# Recognition of DSY4013 by a helical minibinder

The target is DSY4013, a UPF0751 protein from Desulfitobacterium hafniense. Its site combines a strand with accessible backbone groups, an arginine-bearing loop, and helices that present lysines and aromatic side chains. All structures and binding outcomes here are computed, and none comes from an experiment.

Target sequence, which may be one domain of the protein: MRIAIVGGQNHNQETYGKLLGKTGRVEIHFYDGIPKKHNKRNLEKLIKDVDLVIVILGACSHASMWDTKKAAKKCHKEVLFSRGIGISSIVKQIAGKLAYTA

Starting minibinder, 94 residues: SLRHMSAEALFSRASAIINRMASEGAVSERRADRIINRAANIYMDYDEVDHRLREAGGRDPDLAREAERLYRELLRFVQTLSREAERLLREANQ

Predicted starting complex, target first:
């Protein structure tokens, strides 16, 4: 499963990989959620290549959240909004998604 | 009174309620994720329409109507959530 994480500036693949452990094959791609002139193009390219998009509420600009929601809808991708900003909270949500789809 | 709260405050209230229900075992983690996603989608739609209305100087009647509709939807959602949470949290603490 390929996952885009939008927001959360201290998040990285190594940390998510350690916390997800043996739960499944997960490839995580990061987008920092900072508004920039070229964000929409980069965001659409990222979202096209993933199965799930996770938006970190409280660690993502409002404009980036809107753009993510629109791009995901355009690309027919599921969006999951985080219940917290911490990595362990988001890993729990990912693990729940993997268990349900298995 | 919930009806005097901003949309941001309403969403923050919903988020706090949902997280408390999950932490106290009143709802499953999966159900909490579904509920937060519904609240977040309404709030984000409102937030975008409200931003566009501000860009139009508050003078776009279609955007104003849509913002009002979305605000009312969020308000009803939080009101319903608050009542259901009160019941479920009481049951979980028995």
């Amino acid at each position: 499963m390929r996952i885009a994480i939008v927001g959360g500036q201290n998040h990285n693949q190594e940390t998510y990989g350690k916390l997800l452990g043996k739960t499944g094959r997960v490839e995580i791609h990061f987008y920092d959620g900072i508004p920039k002139k070229h964000n929409k193009r980069n965001l659409e390219k990222l979202i096209k290549d993933v199965d799930l998009v996770i938006v970190i509420l409280g660690a993502c600009s409002h404009a980036s959240m809107w753009d993510t929601k629109k791009a995901a809808k355009k690309c027919h991708k599921e969006v999951l909004f985080s219940r917290g900003i911490g990595i362990s909270s988001i890993v729990k949500q990912i693990a729940g998604k993997l268990a349900y789809t298995a | 009174s919930l009806r005097h709260m901003s949309a941001e405050a309403l969403f923050s209230r919903a988020s706090a309620i949902i997280n408390r229900m999950a932490s106290e075992g009143a709802v499953s983690e999966r159900r909490a994720d579904r509920i937060i996603n519904r609240a977040a989608n309404i709030y984000m739609d409102y937030d975008e329409v409200d931003h566009r209305l501000r860009e139009a100087g508050g003078r776009d009647p279609d955007l104003a109507r849509e913002a009002e509709r979305l605000y009312r939807e969020l308000l009803r959602f939080v009101q319903t959530l608050s009542r259901e949470a009160e019941r479920l949290l009481r049951e979980a603490n028995q």

The binder's second helix supplies most of the interface. Its beginning lies near target Arg83, Lys92 and Tyr100, its middle crosses the target strand from Val79 to Phe81, and its end meets target Trp66, Lys69 and Lys70. Every replacement is made in the binder, and each variant is compared with the baseline, the best design so far.

## The strand and its flanking charges

The first variant has glutamate in place of Asn19, tryptophan in place of Asn37 and leucine in place of Glu48. Asn19 hydrogen-bonds to the target backbone at Arg83, and Asn37 at Val79 and Phe81, while Glu48 contacts target Trp66 and Lys70. The combination is computed to be strongly unfavorable. No reliable binding pose emerges, so lost backbone bonds are only one possible cause.

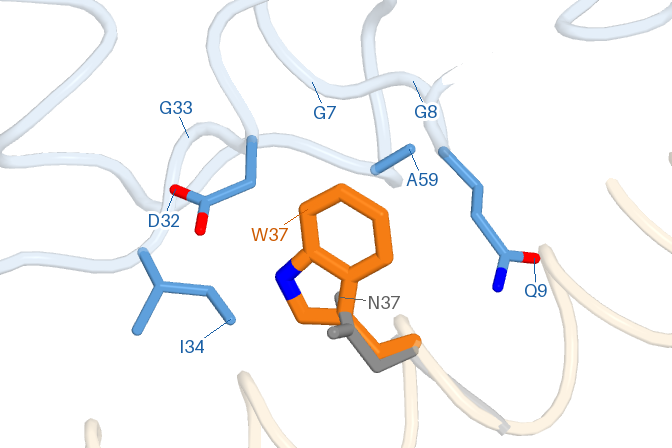
Tryptophan in place of Asn37 near target Gln9, Asp32 and Ile34, with the old binder overlaid on the new pose (old side chain gray, new orange, target blue). These views use one predicted model apiece and draw its polar contacts as dashes; some don't hold up in repeat predictions, and the text doesn't count them.

Next come valine in place of Asn41, tryptophan in place of Met44 and aspartate in place of Glu48. Asn41 touches target Lys69, Met44 lies against target Met65, Lys69 and Phe81, and Glu48 pairs with target Lys70. These replacements are predicted to destabilize the complex greatly. The binder's placement becomes uncertain; tryptophan may be too bulky, but its effect is not isolated.

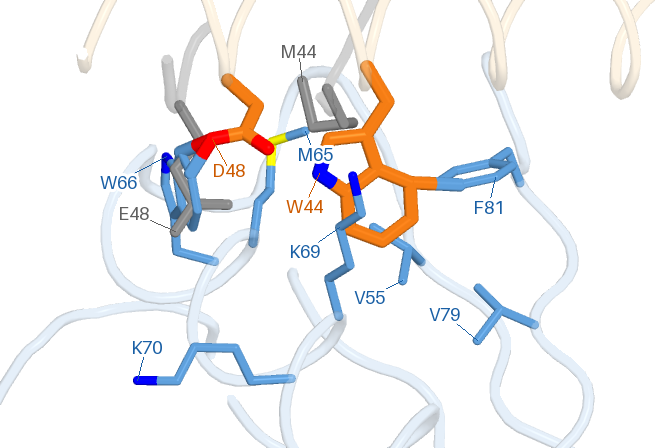
Tryptophan in place of Met44 and aspartate in place of Glu48, with target Met65, Trp66, Lys69, Lys70 and Phe81.

Glutamate in place of Ala22 alters a first-helix residue that only grazes target Arg83. It is computed to be highly unfavorable. An acid beside arginine seems reasonable, and no dependable structure is available to explain the loss.

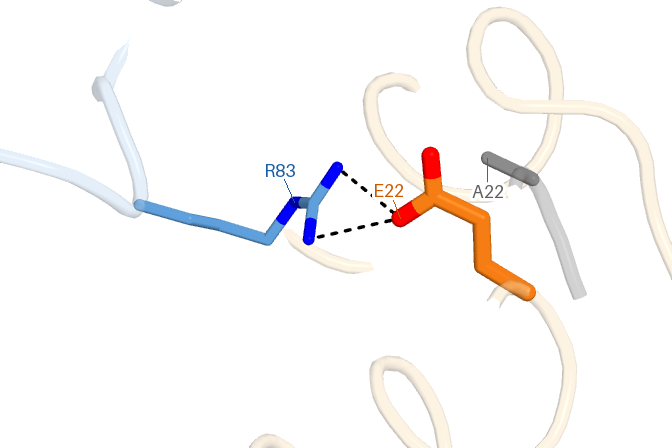
Glutamate in place of Ala22 beside target Arg83.

Another variant puts tyrosine in place of Glu29 and methionine in place of both Glu48 and His51. The glutamates form salt bridges with target Arg83 and Lys70, respectively, and His51 rests on target Trp66. The set is predicted to destabilize the complex severely. Its contacts are unresolved, though removing acids from a positively charged site plausibly contributes.

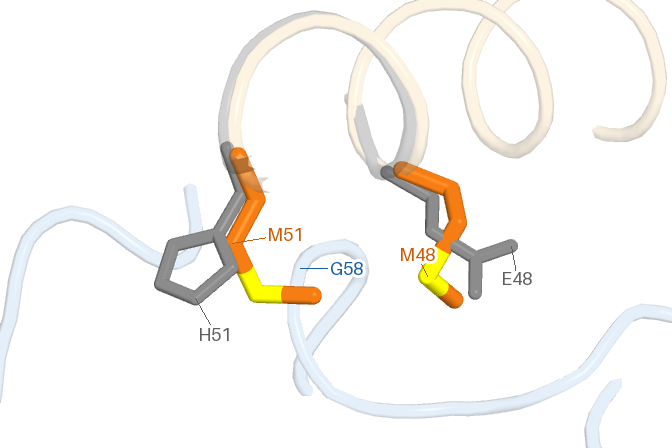
Methionine in place of Glu48 and His51, with target Gly58 and the old binder overlaid on the new pose.

Asparagine in place of Asp33 is then combined with tyrosine in place of Ile36 and glutamine in place of Asn37. Asp33 pairs with target Arg83 and contacts target Leu80 and Gln93, Ile36 leans on the same arginine, and Asn37 bonds to the strand. This variant is computed to be favorable and becomes the baseline.

Tyr36 spreads across target Leu57, Phe81, Ser82 and Arg83 and hydrogen-bonds to the Ser82 backbone. Asn33 bonds to target Arg83, and Gln37 keeps the backbone bond to target Phe81. A broad ring with a polar tip may outweigh the lost salt bridge and other lost contacts, although the replacements cannot be credited separately.

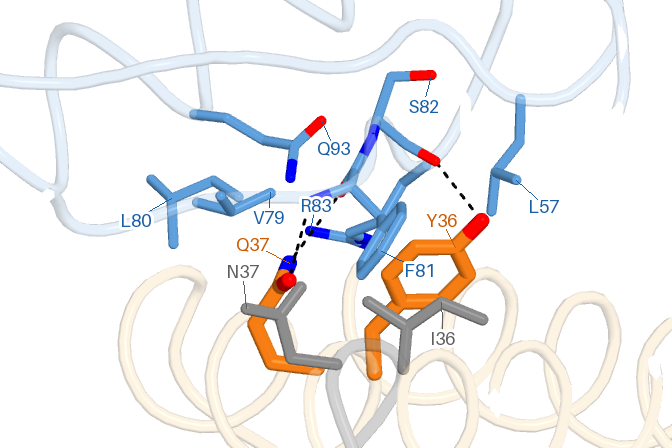
Tyrosine in place of Ile36 and glutamine in place of Asn37, with target Leu57 and Val79 through Arg83.

Valine in place of Met44 shortens a side chain that now touches target Met65 and Phe81. This replacement is predicted to stabilize the complex and is carried forward. Val44 retains the Phe81 contact. A compact hydrophobic group may fit more easily, with less flexibility to lose on binding. Elsewhere, binder Arg52 comes close to the like charge of target Lys70.

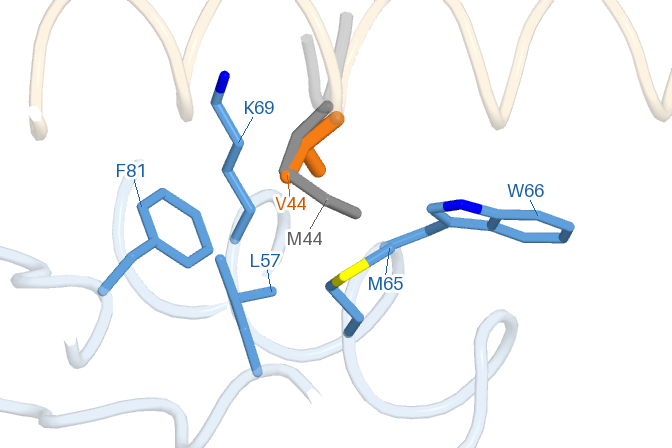
Valine in place of Met44 among target Leu57, Met65, Trp66, Lys69 and Phe81.

## Around target Arg83, Lys92 and Lys70

Aspartate goes in place of both Asn19 and Glu29, with alanine in place of Arg52. The first two engage target Arg83, and Arg52 sits near target Lys70. The result is computed to be neutral, and the baseline stays. Both aspartates form salt bridges with Arg83, and Asp29 also reaches target Lys92. The cost of drawing charges out of water may offset the added pairing.

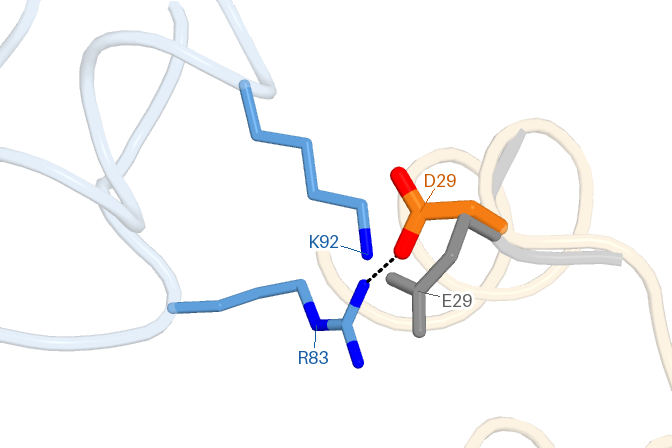
Aspartate in place of Glu29 with target Arg83 and Lys92.

A related variant has aspartate in place of Glu29, Glu48 and Arg52. Glu29 pairs with target Arg83, Glu48 contacts target Trp66 and Lys70, and Arg52 neighbors that lysine. Predicted stability is essentially unchanged. Asp29 again adds target Lys92, Asp48 preserves the glutamate's contacts, and Asp52 finds no lasting partner. Any repulsion involving Arg52 therefore appears minor.

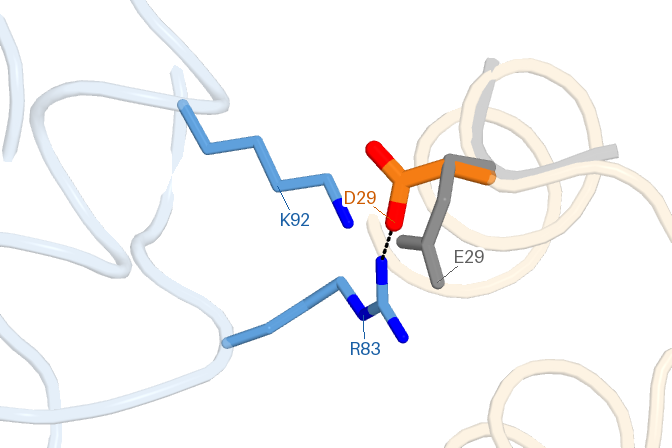
Target Arg83 and Lys92 beside aspartate in place of Glu29.

## Along the binder's second helix

Glutamate in place of Tyr36, phenylalanine in place of Gln37 and leucine in place of Glu48 change the partners of the target's Ser82 backbone, Phe81 backbone and Lys70 side chain. Together they are computed to be very unfavorable, leaving no well-defined pose. Phenylalanine cannot reproduce an amide's hydrogen bonds, nor glutamate a ring's packing, nor leucine a salt bridge, and any of these could matter.

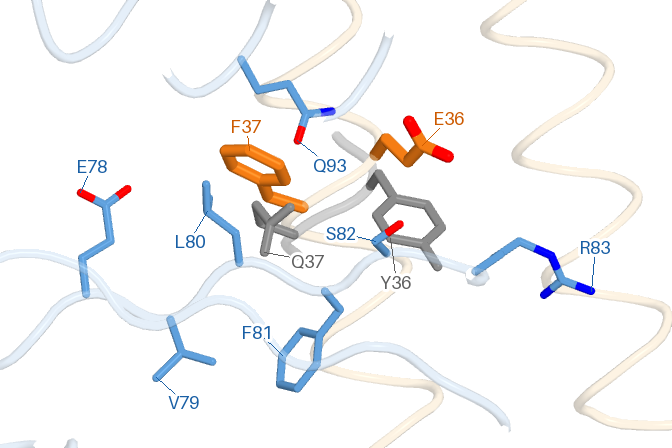
Glutamate in place of Tyr36 and phenylalanine in place of Gln37, with target Glu78 through Arg83.

The next variant carries glutamine in place of Arg30, aspartate in place of Asn33 and phenylalanine in place of Val44. The old residues contact target Tyr100, Arg83 and Phe81, respectively. It is predicted to destabilize the complex. Gln30 bonds to target Tyr100, Asp33 bonds to target Gln93 instead of Arg83, and Phe44 reaches target Leu57, Met65 and Phe81. Binder Tyr36, Asn41 and Asp47 give up contacts, suggesting that the new ones disturb the surrounding fit.

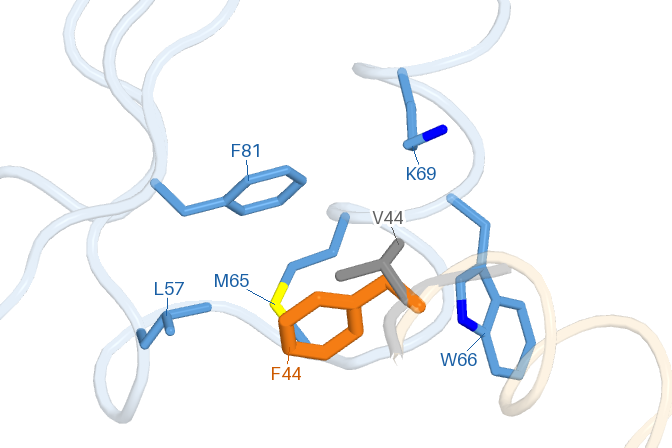
Phenylalanine in place of Val44 among target Leu57, Met65 and Phe81.

Tryptophan in place of Asn33 accompanies methionine in place of Gln37 and valine in place of Glu48. The original side chains make polar contacts with target Arg83, the Phe81 backbone and Lys70. The outcome is computed to be strongly unfavorable. The binder cannot be placed reliably, perhaps because hydrophobic side chains leave those target groups without partners.

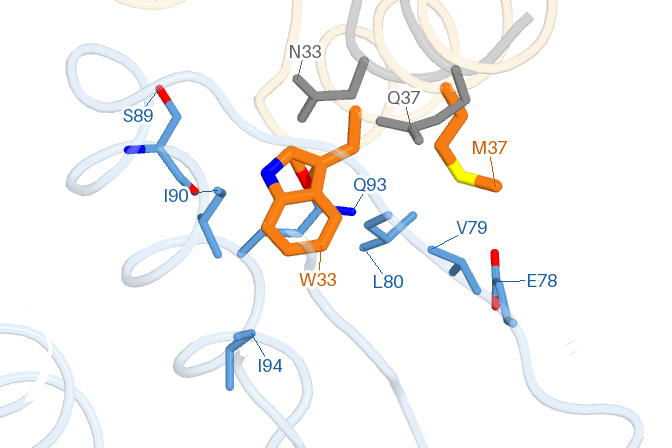
Tryptophan in place of Asn33 and methionine in place of Gln37, near target Val79, Leu80, Ile90 and Gln93.

Methionine in place of Arg30, tyrosine in place of Ala32 and glutamate in place of Asp45 follow. Arg30 lies on target Tyr100, Ala32 brushes target Arg83, and Asp45 pairs with target Lys69. The variant is predicted to destabilize the complex greatly. Met30 keeps its packing, but Tyr32 makes no lasting contact and Glu45 scarcely reaches the lysine. Binder Asn19, Glu29 and Asn33 all lose their bonds to Arg83, a likely source of the penalty.

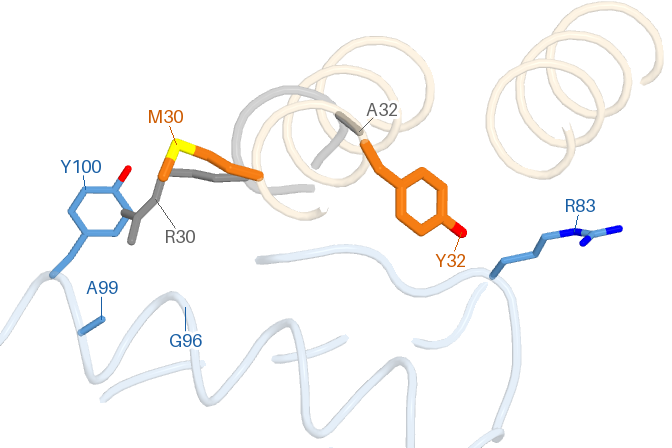
Methionine in place of Arg30 and tyrosine in place of Ala32, with target Arg83 and Tyr100.

## The rim and the strand

Phenylalanine in place of Tyr71 removes a hydroxyl from a third-helix residue with no persistent target contact. It is computed to be neutral. Phe71 also stays clear of the target, which probably explains the indifference.

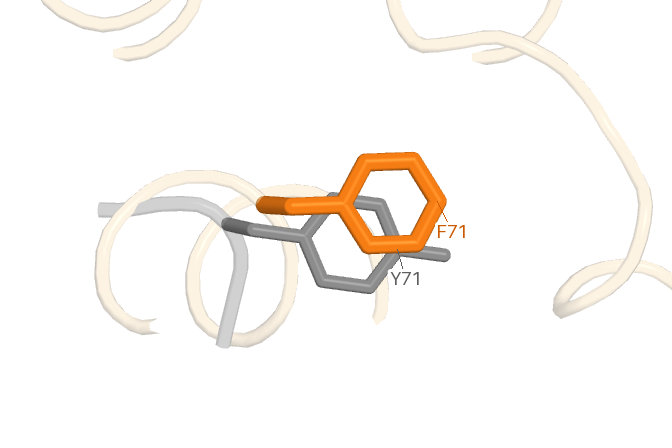
Phenylalanine in place of Tyr71, with no target residue near enough to show.

Aspartate in place of Glu29 returns alongside asparagine in place of Gln37 and histidine in place of Tyr46. Glu29 pairs with target Arg83, Gln37 engages target Leu80 and Phe81, and Tyr46 has no regular target partner. Predicted stability hardly moves. Asp29 adds target Lys92, and Asn37 maintains the backbone bond to Phe81, suggesting that either amide can serve the strand.

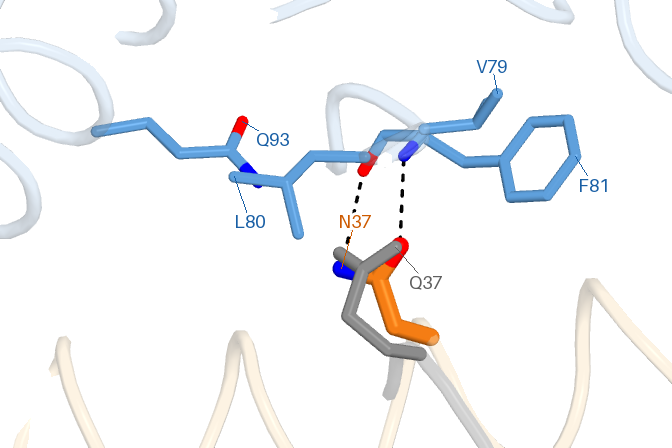
Asparagine in place of Gln37 beside target Val79, Leu80, Phe81 and Gln93.

Glutamate in place of Ala22, still at the fringe of target Arg83, is now tried on the current baseline. This time it is computed to be neutral. Glu22 gains a salt bridge to Arg83 while binder Glu29 loses its own, apparently an even exchange. The contrast with the starting design shows how much a replacement depends on its background.

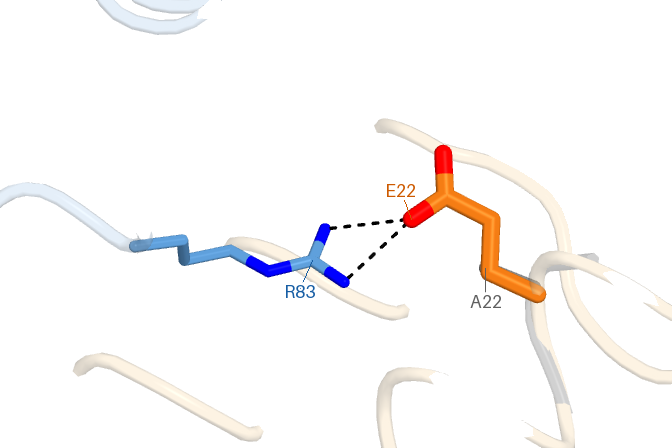
Target Arg83 with glutamate in place of Ala22.

Isoleucine in place of Arg30 changes the residue resting against target Tyr100. It is predicted neither to stabilize nor to destabilize the complex appreciably. Ile30 keeps the contact, and binder Arg34 gains a hydrogen bond to that tyrosine, so the charge at position 30 seems dispensable.

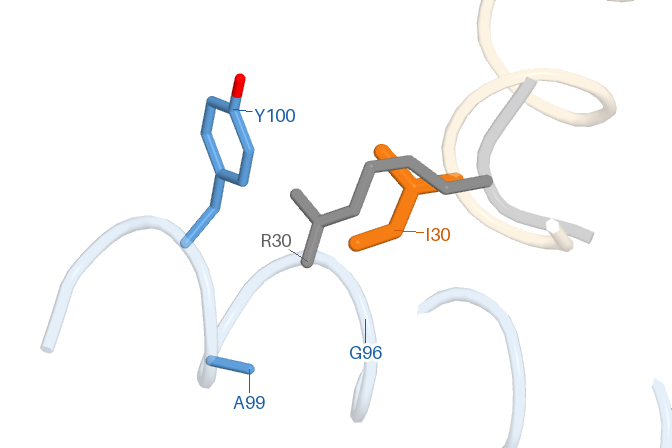
Isoleucine in place of Arg30 near target Gly96, Ala99 and Tyr100.

Tryptophan goes in place of both Ile18 and Val44, with valine in place of Gln37. Ile18 skims target Arg83, while Val44 and Gln37 both meet target Phe81. The combination is computed to be highly unfavorable and yields no trustworthy pose. Crowding by the large rings and loss of the strand-binding amide are both plausible causes.

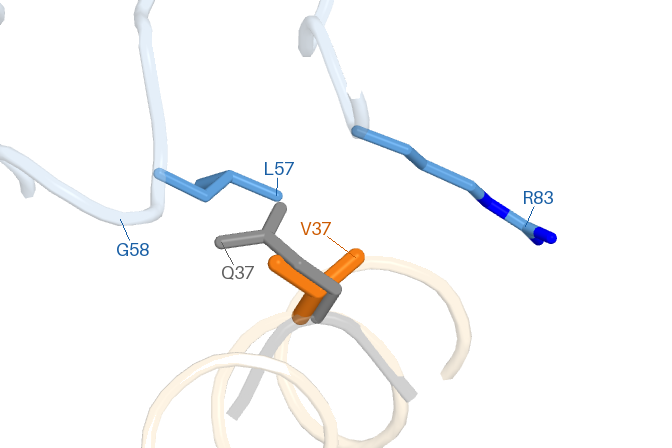
Valine in place of Gln37, with target Leu57, Gly58 and Arg83 and the old binder overlaid on the new pose.

Glutamate in place of Ala22 is combined with aspartate in place of Glu29 and glutamine in place of Arg72. Ala22 grazes target Arg83, Glu29 pairs with it, and Arg72 has no sustained target contact. The variant is predicted to stabilize the complex slightly and becomes the baseline. Glu22 forms salt bridges with target Arg83 and Lys92, Asp29 pairs with Lys92, and Gln72 stays off the interface. The acids may cooperate, though a contribution from Gln72 cannot be excluded.

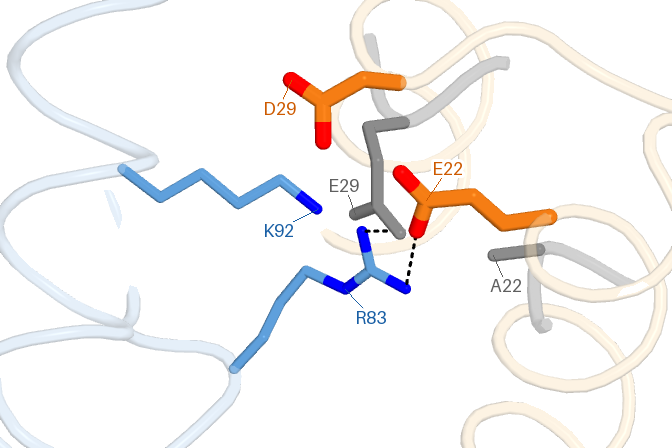
Glutamate in place of Ala22 and aspartate in place of Glu29, with target Arg83 and Lys92.

## The interface as a whole

This last variant is the best overall, and is predicted to form a far more stable complex than the starting design. Its retained replacements are Glu22, Asp29, Asn33, Tyr36, Gln37, Val44 and Gln72.

Final sequence: SLRHMSAEALFSRASAIINRMESEGAVSDRRANRIYQRAANIYVDYDEVDHRLREAGGRDPDLAREAERLYQELLRFVQTLSREAERLLREANQ

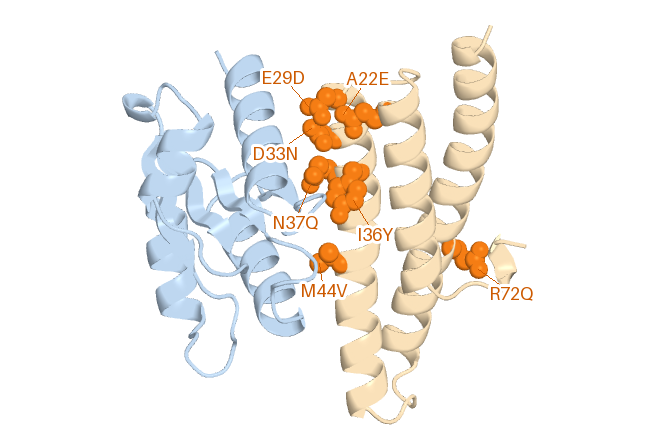
The final complex, with the target pale blue, the binder pale orange and side chains that differ from the start as orange spheres.

At the center of the site, the predictions favor glutamine or asparagine at binder position 37, bonded to the backbone of target Phe81. They favor compact valine over methionine at position 44. Tyrosine at 36, covering target Phe81 through Arg83, and asparagine at 33 belong to a favorable combination whose individual shares are unknown.

Around this center, the predictions favor polar and acidic partners for the target's positive charges. Binder Asn19, Glu22, Asp29 and Asn33 serve the patch formed by target Arg83 and Lys92, while Asp45 and Glu48 pair with target Lys69 and Lys70. Binder Asp47 and His51 rest on target Trp66, though neither is tested alone. Positions 30 and 71 tolerate isoleucine and phenylalanine, respectively.

The patterns to avoid, all inferred from combined replacements, are hydrophobic residues at 37 or 48, large aromatic rings at 44, and changes that strip target Arg83 of its partners. Extra salt bridges or wider packing do not by themselves ensure better predicted binding, particularly when they displace existing contacts.